The starting design was a 64-residue minibinder with two helices, both lying against a glyoxalase from Amycolatopsis.

Target sequence: MFLNSLDHYNIETDNLGSTVSFYRDVLGMTLGDRPALEVKGAWLCIAGHAVVHVNEVGENRVARTGPIDHVAFEAQDFEGLCRRLDELRIPYDTVDSRPRLPLRQVYVFDPNLIRLELNFRGD

Starting binder sequence: NALEEFLENMKAYMKTMARELKAAKREGASPAAIRRLRRKYRRMIKTLLKWLKKVLEEEEEEEQ

Predicted starting complex, target first:
């Protein structure tokens, strides 16, 4: 076995503040201890691991995800997350696969139009 | 109010879509890449319109 786990994904953005605010304040991630790098940026952590890396770039260098349709997270507290998105007036879609599968999903776009899938398993 | 907050979010998403499409065209993105962007935008716009309708209906209910 050569691979152990998915480590992180990287975002290049011309709007560092909005990106950090979304992952920290809407999704509940925490800021990580990012080493000093030439590019301004931030690391966003789940349980102490920096799963999202953000680098600030100029407007003309904003990256696209290409053939990657979305990124998915395991999540908890479906009703709480939906309530927060409602309060912030952030548009999202839900899919409820119950009772066929013990799965509910939230789809939301971050400020960079990265499509996020939040998977809520087991109730 | 709720409508104003939603419209600000919608405006931000639409602005980002426009900048992304402009950048893709400037860089000579392939037809396949452009089709992927249009699919993403169609999905996003559908969600935005659904939410606009929901927010407007909520305001009508509050006025009654």
């Amino acid at each position: 076995m050569f691979l152990n786990s998915l480590d992180h994904y990287n975002i290049e953005t011309d709007n560092l503040g909005s990106t950090v605010s979304f992952y920290r304040d809407v999704l509940g991630m925490t800021l990580g201890d990012r080493p000093a790098l030439e590019v301004k940026g931030a690391w966003l952590c789940i349980a102490g691991h920096a799963v999202v890396h953000v680098n600030e770039v100029g407007e003309n260098r904003v990256a696209r995800t290409g053939p990657i349709d979305h990124v998915a997270f395991e999540a908890q507290d479906f009703e709480g997350l939906c309530r927060r998105l409602d309060e912030l007036r952030i548009p999202y879609d839900t899919v409820d696969s119950r009772p066929r599968l013990p799965l509910r999903q939230v789809y939301v776009f971050d400020p960079n139009l990265i499509r996020l899938e939040l998977n809520f398993r087991g109730d | 109010n709720a409508l104003e907050e939603f419209l600000e979010n919608m405006k931000a998403y639409m602005k980002t879509m426009a900048r992304e499409l402009k950048a893709a065209k400037r860089e000579g993105a392939s037809p396949a890449a452009i089709r992927r962007l249009r699919r993403k935008y169609r999905r996003m716009i559908k969600t935005l319109l659904k939410w606009l309708k929901k927010v407007l209906e909520e305001e009508e209910e509050e006025e009654q």

The middle of the binder covered a largely nonpolar patch formed by the target's P91, F109 and L113. Around it, charged binder side chains met the target's R64, D69, D86 and D93. All structures and binding effects here were computed rather than measured, and may be mistaken. Each candidate was built on the baseline, the best design up to that point, and compared with it.

The first candidate changed K to W at position 40, in the second helix, and predicted binding was far weaker. K40 had rested against the target's F109 and hydrogen-bonded to the backbone of L113. With tryptophan, the binder could not be placed reliably, perhaps because a rigid ring could not mimic lysine's slender chain and charged tip.

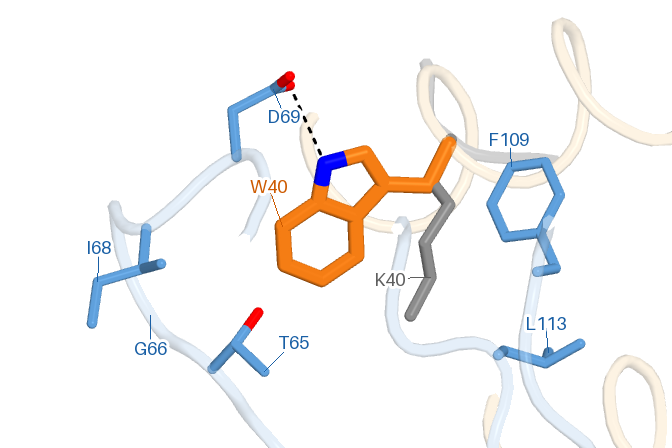
K to W at position 40 near the target's F109 and L113, with the old side chain gray, the new one orange and target residues blue. These views use one predicted model apiece and draw its polar contacts as dashes; the discussion ignores those that don't recur across predictions.

Changing N to M at position 9, in the first helix, lowered predicted affinity. Asparagine had hydrogen-bonded to the target's backbone at L88 and R89. Methionine leaned on P91 instead, and several nearby contacts shifted. Nonpolar contact seemed a poor substitute for those bonds.

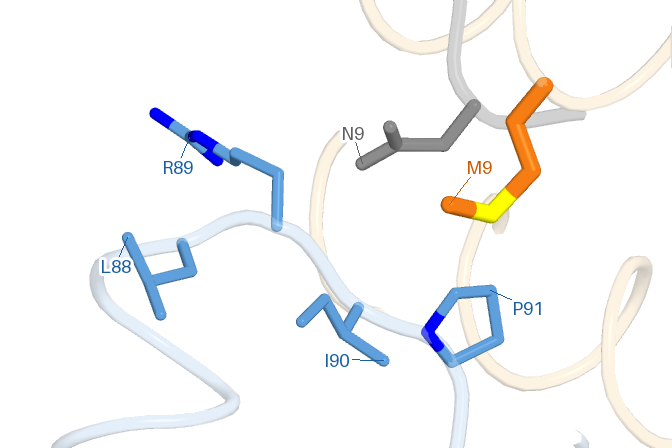
N to M at position 9, beside target residues L88, R89 and P91.

With K to A at position 50, predicted binding was weaker. Lysine had formed a salt bridge with the target's D93, whereas the short, neutral alanine made no lasting contact.

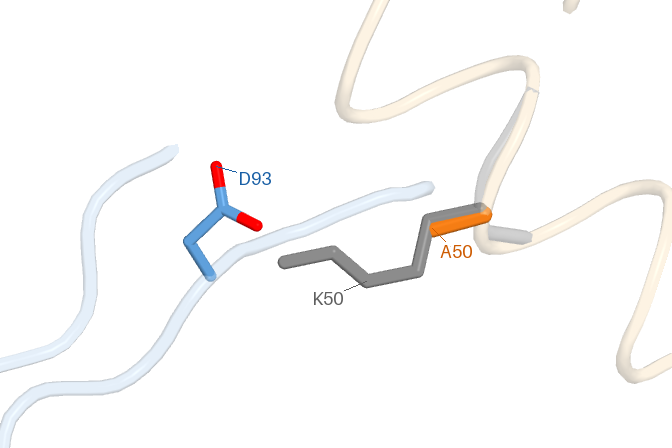
K to A at position 50, with the target's D93.

R to D at position 43 left predicted affinity about the same. Arginine had paired with the target's D69 but sat close to the positive R115. Aspartate paired with R115 instead, so the charge reversal apparently traded one partner for another.

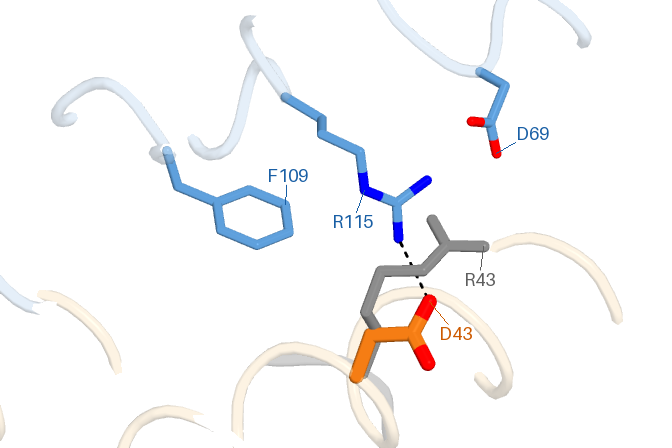
R to D at position 43, among the target's D69, F109 and R115.

Next came F to H at position 6, which weakened predicted binding. Phenylalanine had lain against the target's P91, and aromatic faces generally suit proline rings. The smaller, more polar histidine gave no dependable binding arrangement, so the cause remained uncertain.

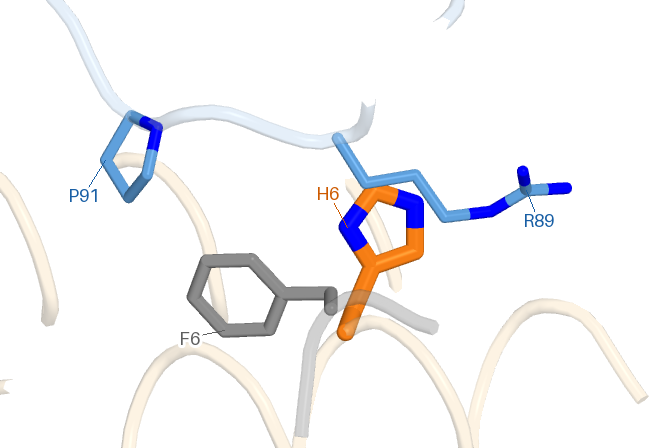
F to H at position 6, near the target's R89 and P91.

Predicted affinity was lower with K to D at position 50. The salt bridge to the target's D93 gave way to neighboring negative charges. Together with the alanine result, this suggested that the position needed a positive side chain.

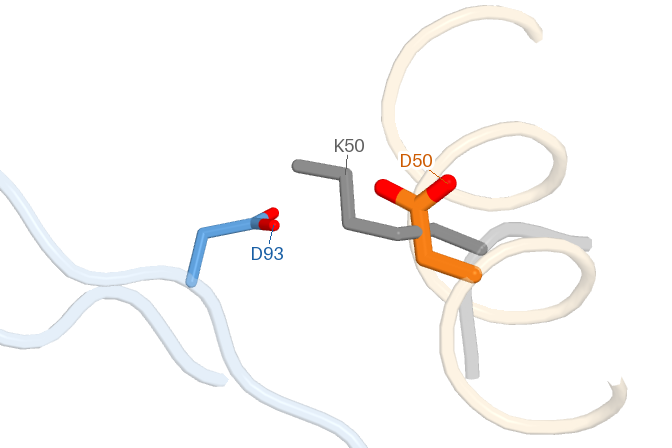
K to D at position 50, with the target's D93.

M to L at position 44 made predicted binding stronger. Methionine had touched the target's F109 and L113, while leucine was in contact with just F109, so added contact did not explain the gain. The less flexible leucine may have settled more readily against the aromatic ring. L44 joined the baseline.

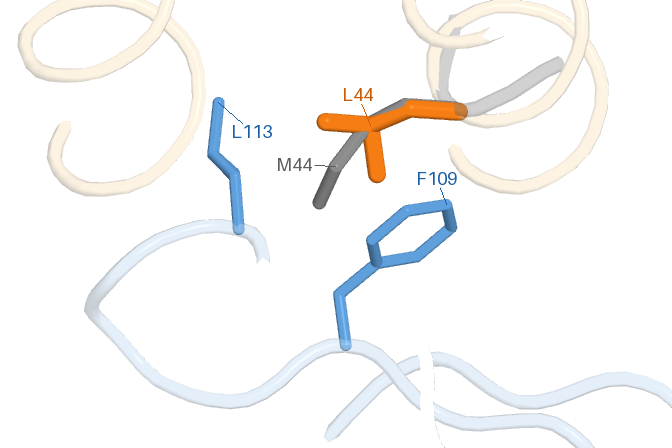
M to L at position 44, beside the target's F109 and L113.

The candidate with Y to R at position 41 had lower predicted affinity. Tyrosine had only grazed the target's L113, and arginine held no consistent contact. Elsewhere, the binder's L44 reached L113 and its A2 left R89. These small shifts offered no clear explanation.

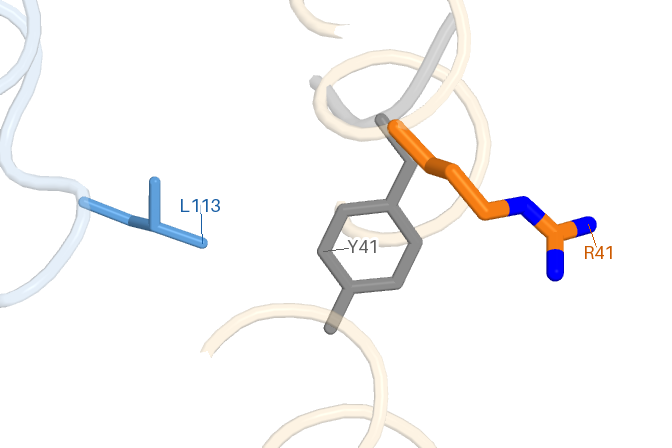
Y to R at position 41, near the target's L113.

After N to G at position 9, predicted binding was much weaker. The hydrogen bonds to the target's L88 and R89 disappeared, and the binder's A2 and E5 also lost touch with R89. Both replacements at this position had removed asparagine's bonds, and glycine may additionally have loosened the helix.

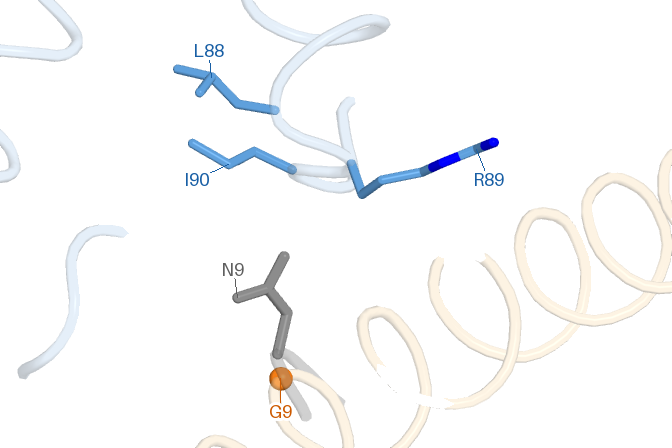
N to G at position 9, beside the target's L88, R89 and I90.

Two edits came together in the first helix, M to V at position 17 and E to T at position 20, and predicted affinity was lower. Valine kept methionine's contact with the target's L113. Glutamate had brushed R64 and L113, while threonine brushed only R64. The binder gained contacts elsewhere, so the interface did not account for the decline. Both new residues are beta-branched, which helices tend to disfavor, but neither was tested alone.

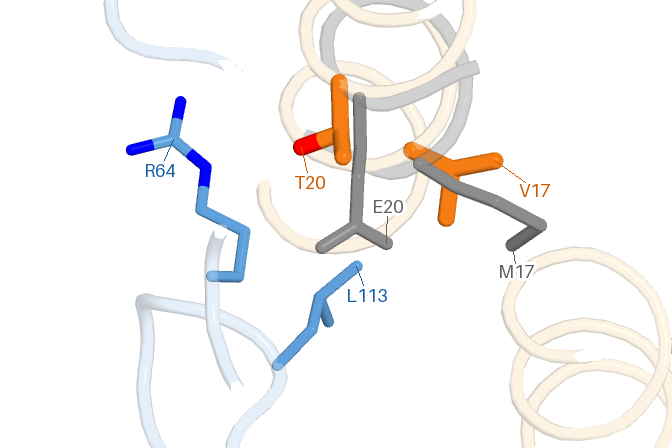
M to V at position 17 and E to T at position 20, near the target's R64 and L113.

K to I at position 40 gave far lower predicted affinity. Isoleucine merely skimmed the target's F109 and L113 and lost the backbone hydrogen bond. The salt bridge from the binder's E27 to the target's R64 also vanished. As with tryptophan, a hydrophobic side chain seemed unable to supply lysine's combination of reach and hydrogen bonding.

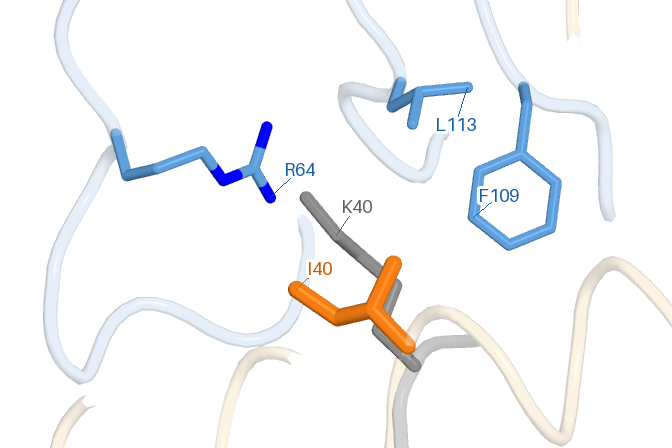
K to I at position 40, with the target's R64, F109 and L113.

Pairing R to K at position 36 with K to Y at position 54 made predicted binding much weaker. K36 lay against the target's G66 and P67, as arginine had. At position 54, a salt bridge to D86 was replaced by a glancing contact with R89. That lost bridge was the likelier cause, though the edits were not separated.

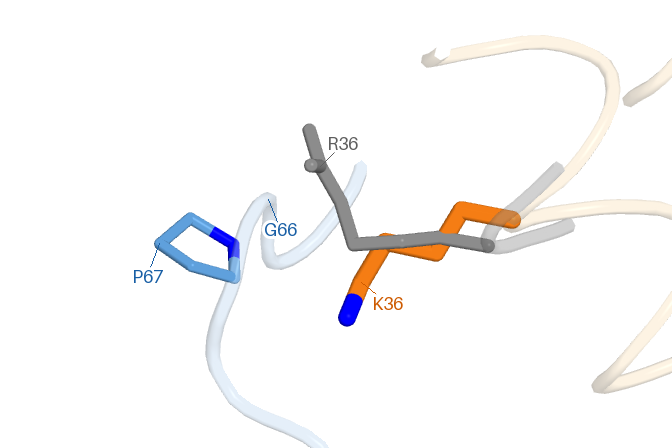
R to K at position 36, beside the target's G66 and P67.

Another candidate combined K to Q at position 40 with L to R at position 44, and its predicted affinity was far lower. Both original residues had rested on the target's F109, and without them no trustworthy pose emerged. Shortening and neutralizing residue 40 could have hurt, as could placing a charge against the nonpolar patch.

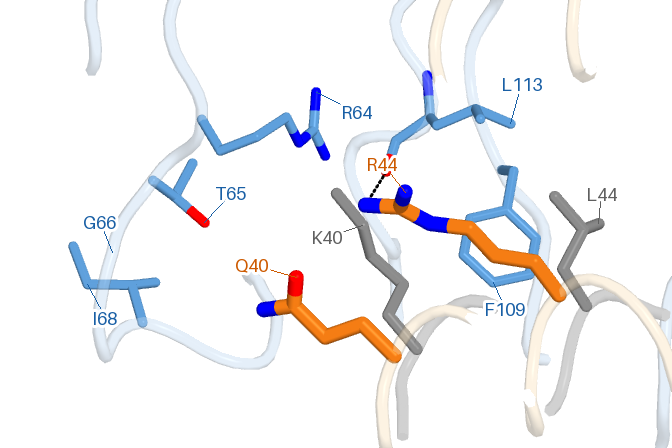
K to Q at position 40 and L to R at position 44, near the target's F109 and L113.

Predicted binding was essentially unchanged by W to Y at position 51. Tryptophan had covered the target's D86, P91 and Y92, hydrogen-bonding to the backbone of Y92. Tyrosine lay against R89, P91 and Y92 and bonded to D86 instead. Either ring, with its polar group, appeared to serve, and W51 stayed.

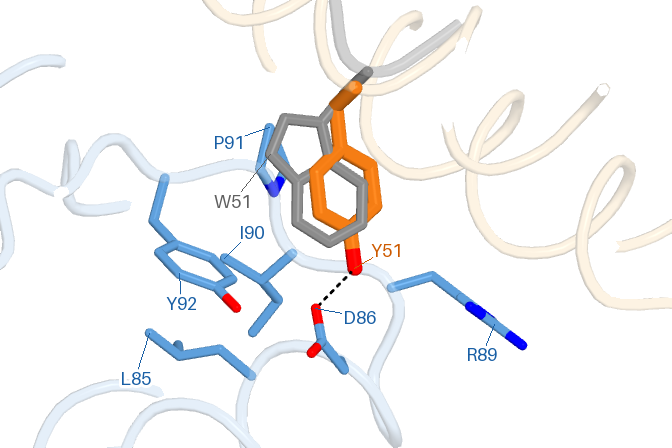
W to Y at position 51, among the target's D86, R89, P91 and Y92.

With T to V at position 16 and R to I at position 43, predicted affinity was higher. Valine sat against the target's N112 and L113, as the similarly shaped threonine had. Isoleucine gave up the salt bridge to D69 but fitted against F109 and R115 without a competing charge. The binder's R39 paired with D69, though it also lay near R115, and E20 met L113. More nonpolar coverage may have helped, but neither edit could be credited alone. Both entered the baseline.

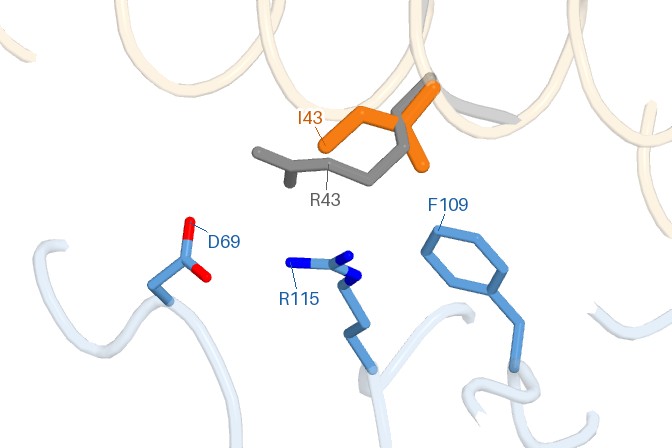
R to I at position 43, among the target's D69, F109 and R115.

E to G at position 27 weakened predicted binding. Glutamate's salt bridge to the target's R64 was lost, and glycine made no stable contact. A new bridge from the binder's R19 to the target's E59 apparently did not compensate.

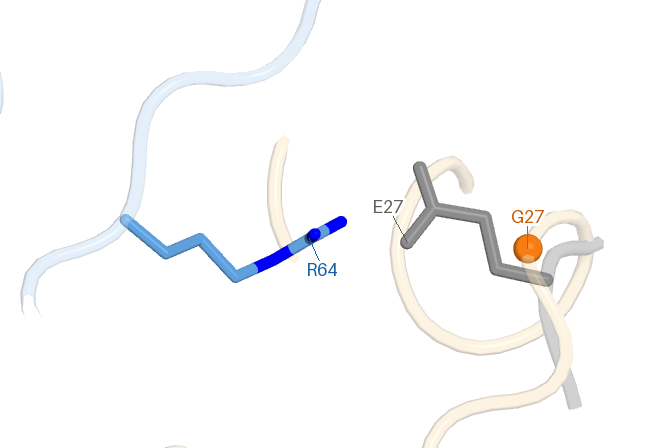
E to G at position 27, with the target's R64.

A to E at position 33 raised predicted affinity. Alanine had made no sustained contact, whereas glutamate reached from the second helix to form a salt bridge with the target's R64. That arginine now had an acidic partner on each helix, which probably outweighed the lost contact between the binder's E20 and the target's L113. E33 was kept.

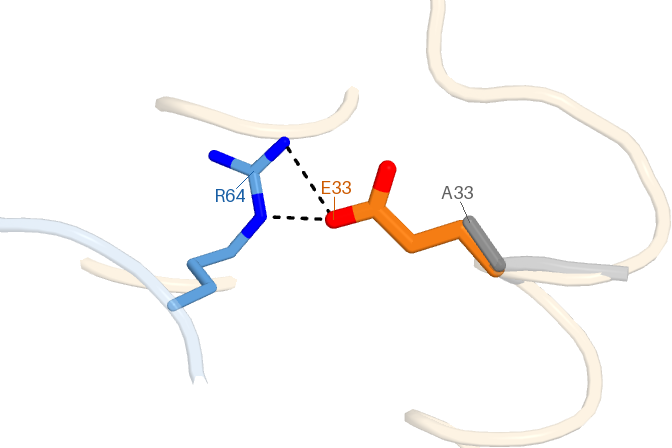
A to E at position 33, with the target's R64.

This last candidate was the best overall, carrying V16, E33, I43 and L44. Its predicted binding was far stronger than that of the starting design, and its interface was modelled with confidence.

Final binder sequence: NALEEFLENMKAYMKVMARELKAAKREGASPAEIRRLRRKYRILIKTLLKWLKKVLEEEEEEEQ

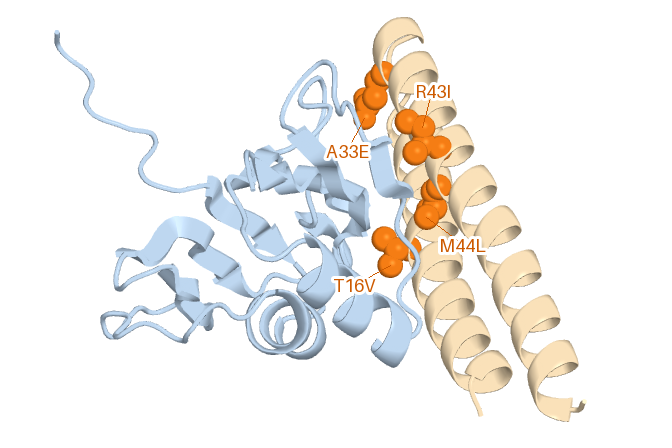
The whole final complex, with the target pale blue, the binder pale orange and side chains that differ from the start as orange spheres.

For this target, the predictions favored nonpolar coverage of the central patch: leucine at binder position 44 against F109 and, as a pair, V16 and I43. Near the target's P91, they favored phenylalanine at position 6 and tryptophan or tyrosine at 51. The binder's Y13 spanned the patch but was never varied.

They also favored N9 and K40, each hydrogen-bonding to the target's backbone, and complementary charges around the rim: E27 and E33 for the target's R64, K50 for D93 and probably K54 for D86. The edits to avoid, by these predictions, were hydrophobic replacements for N9 or K40, glycine at 9 or 27, arginine at 41, and removal or reversal of the positive charge facing D93.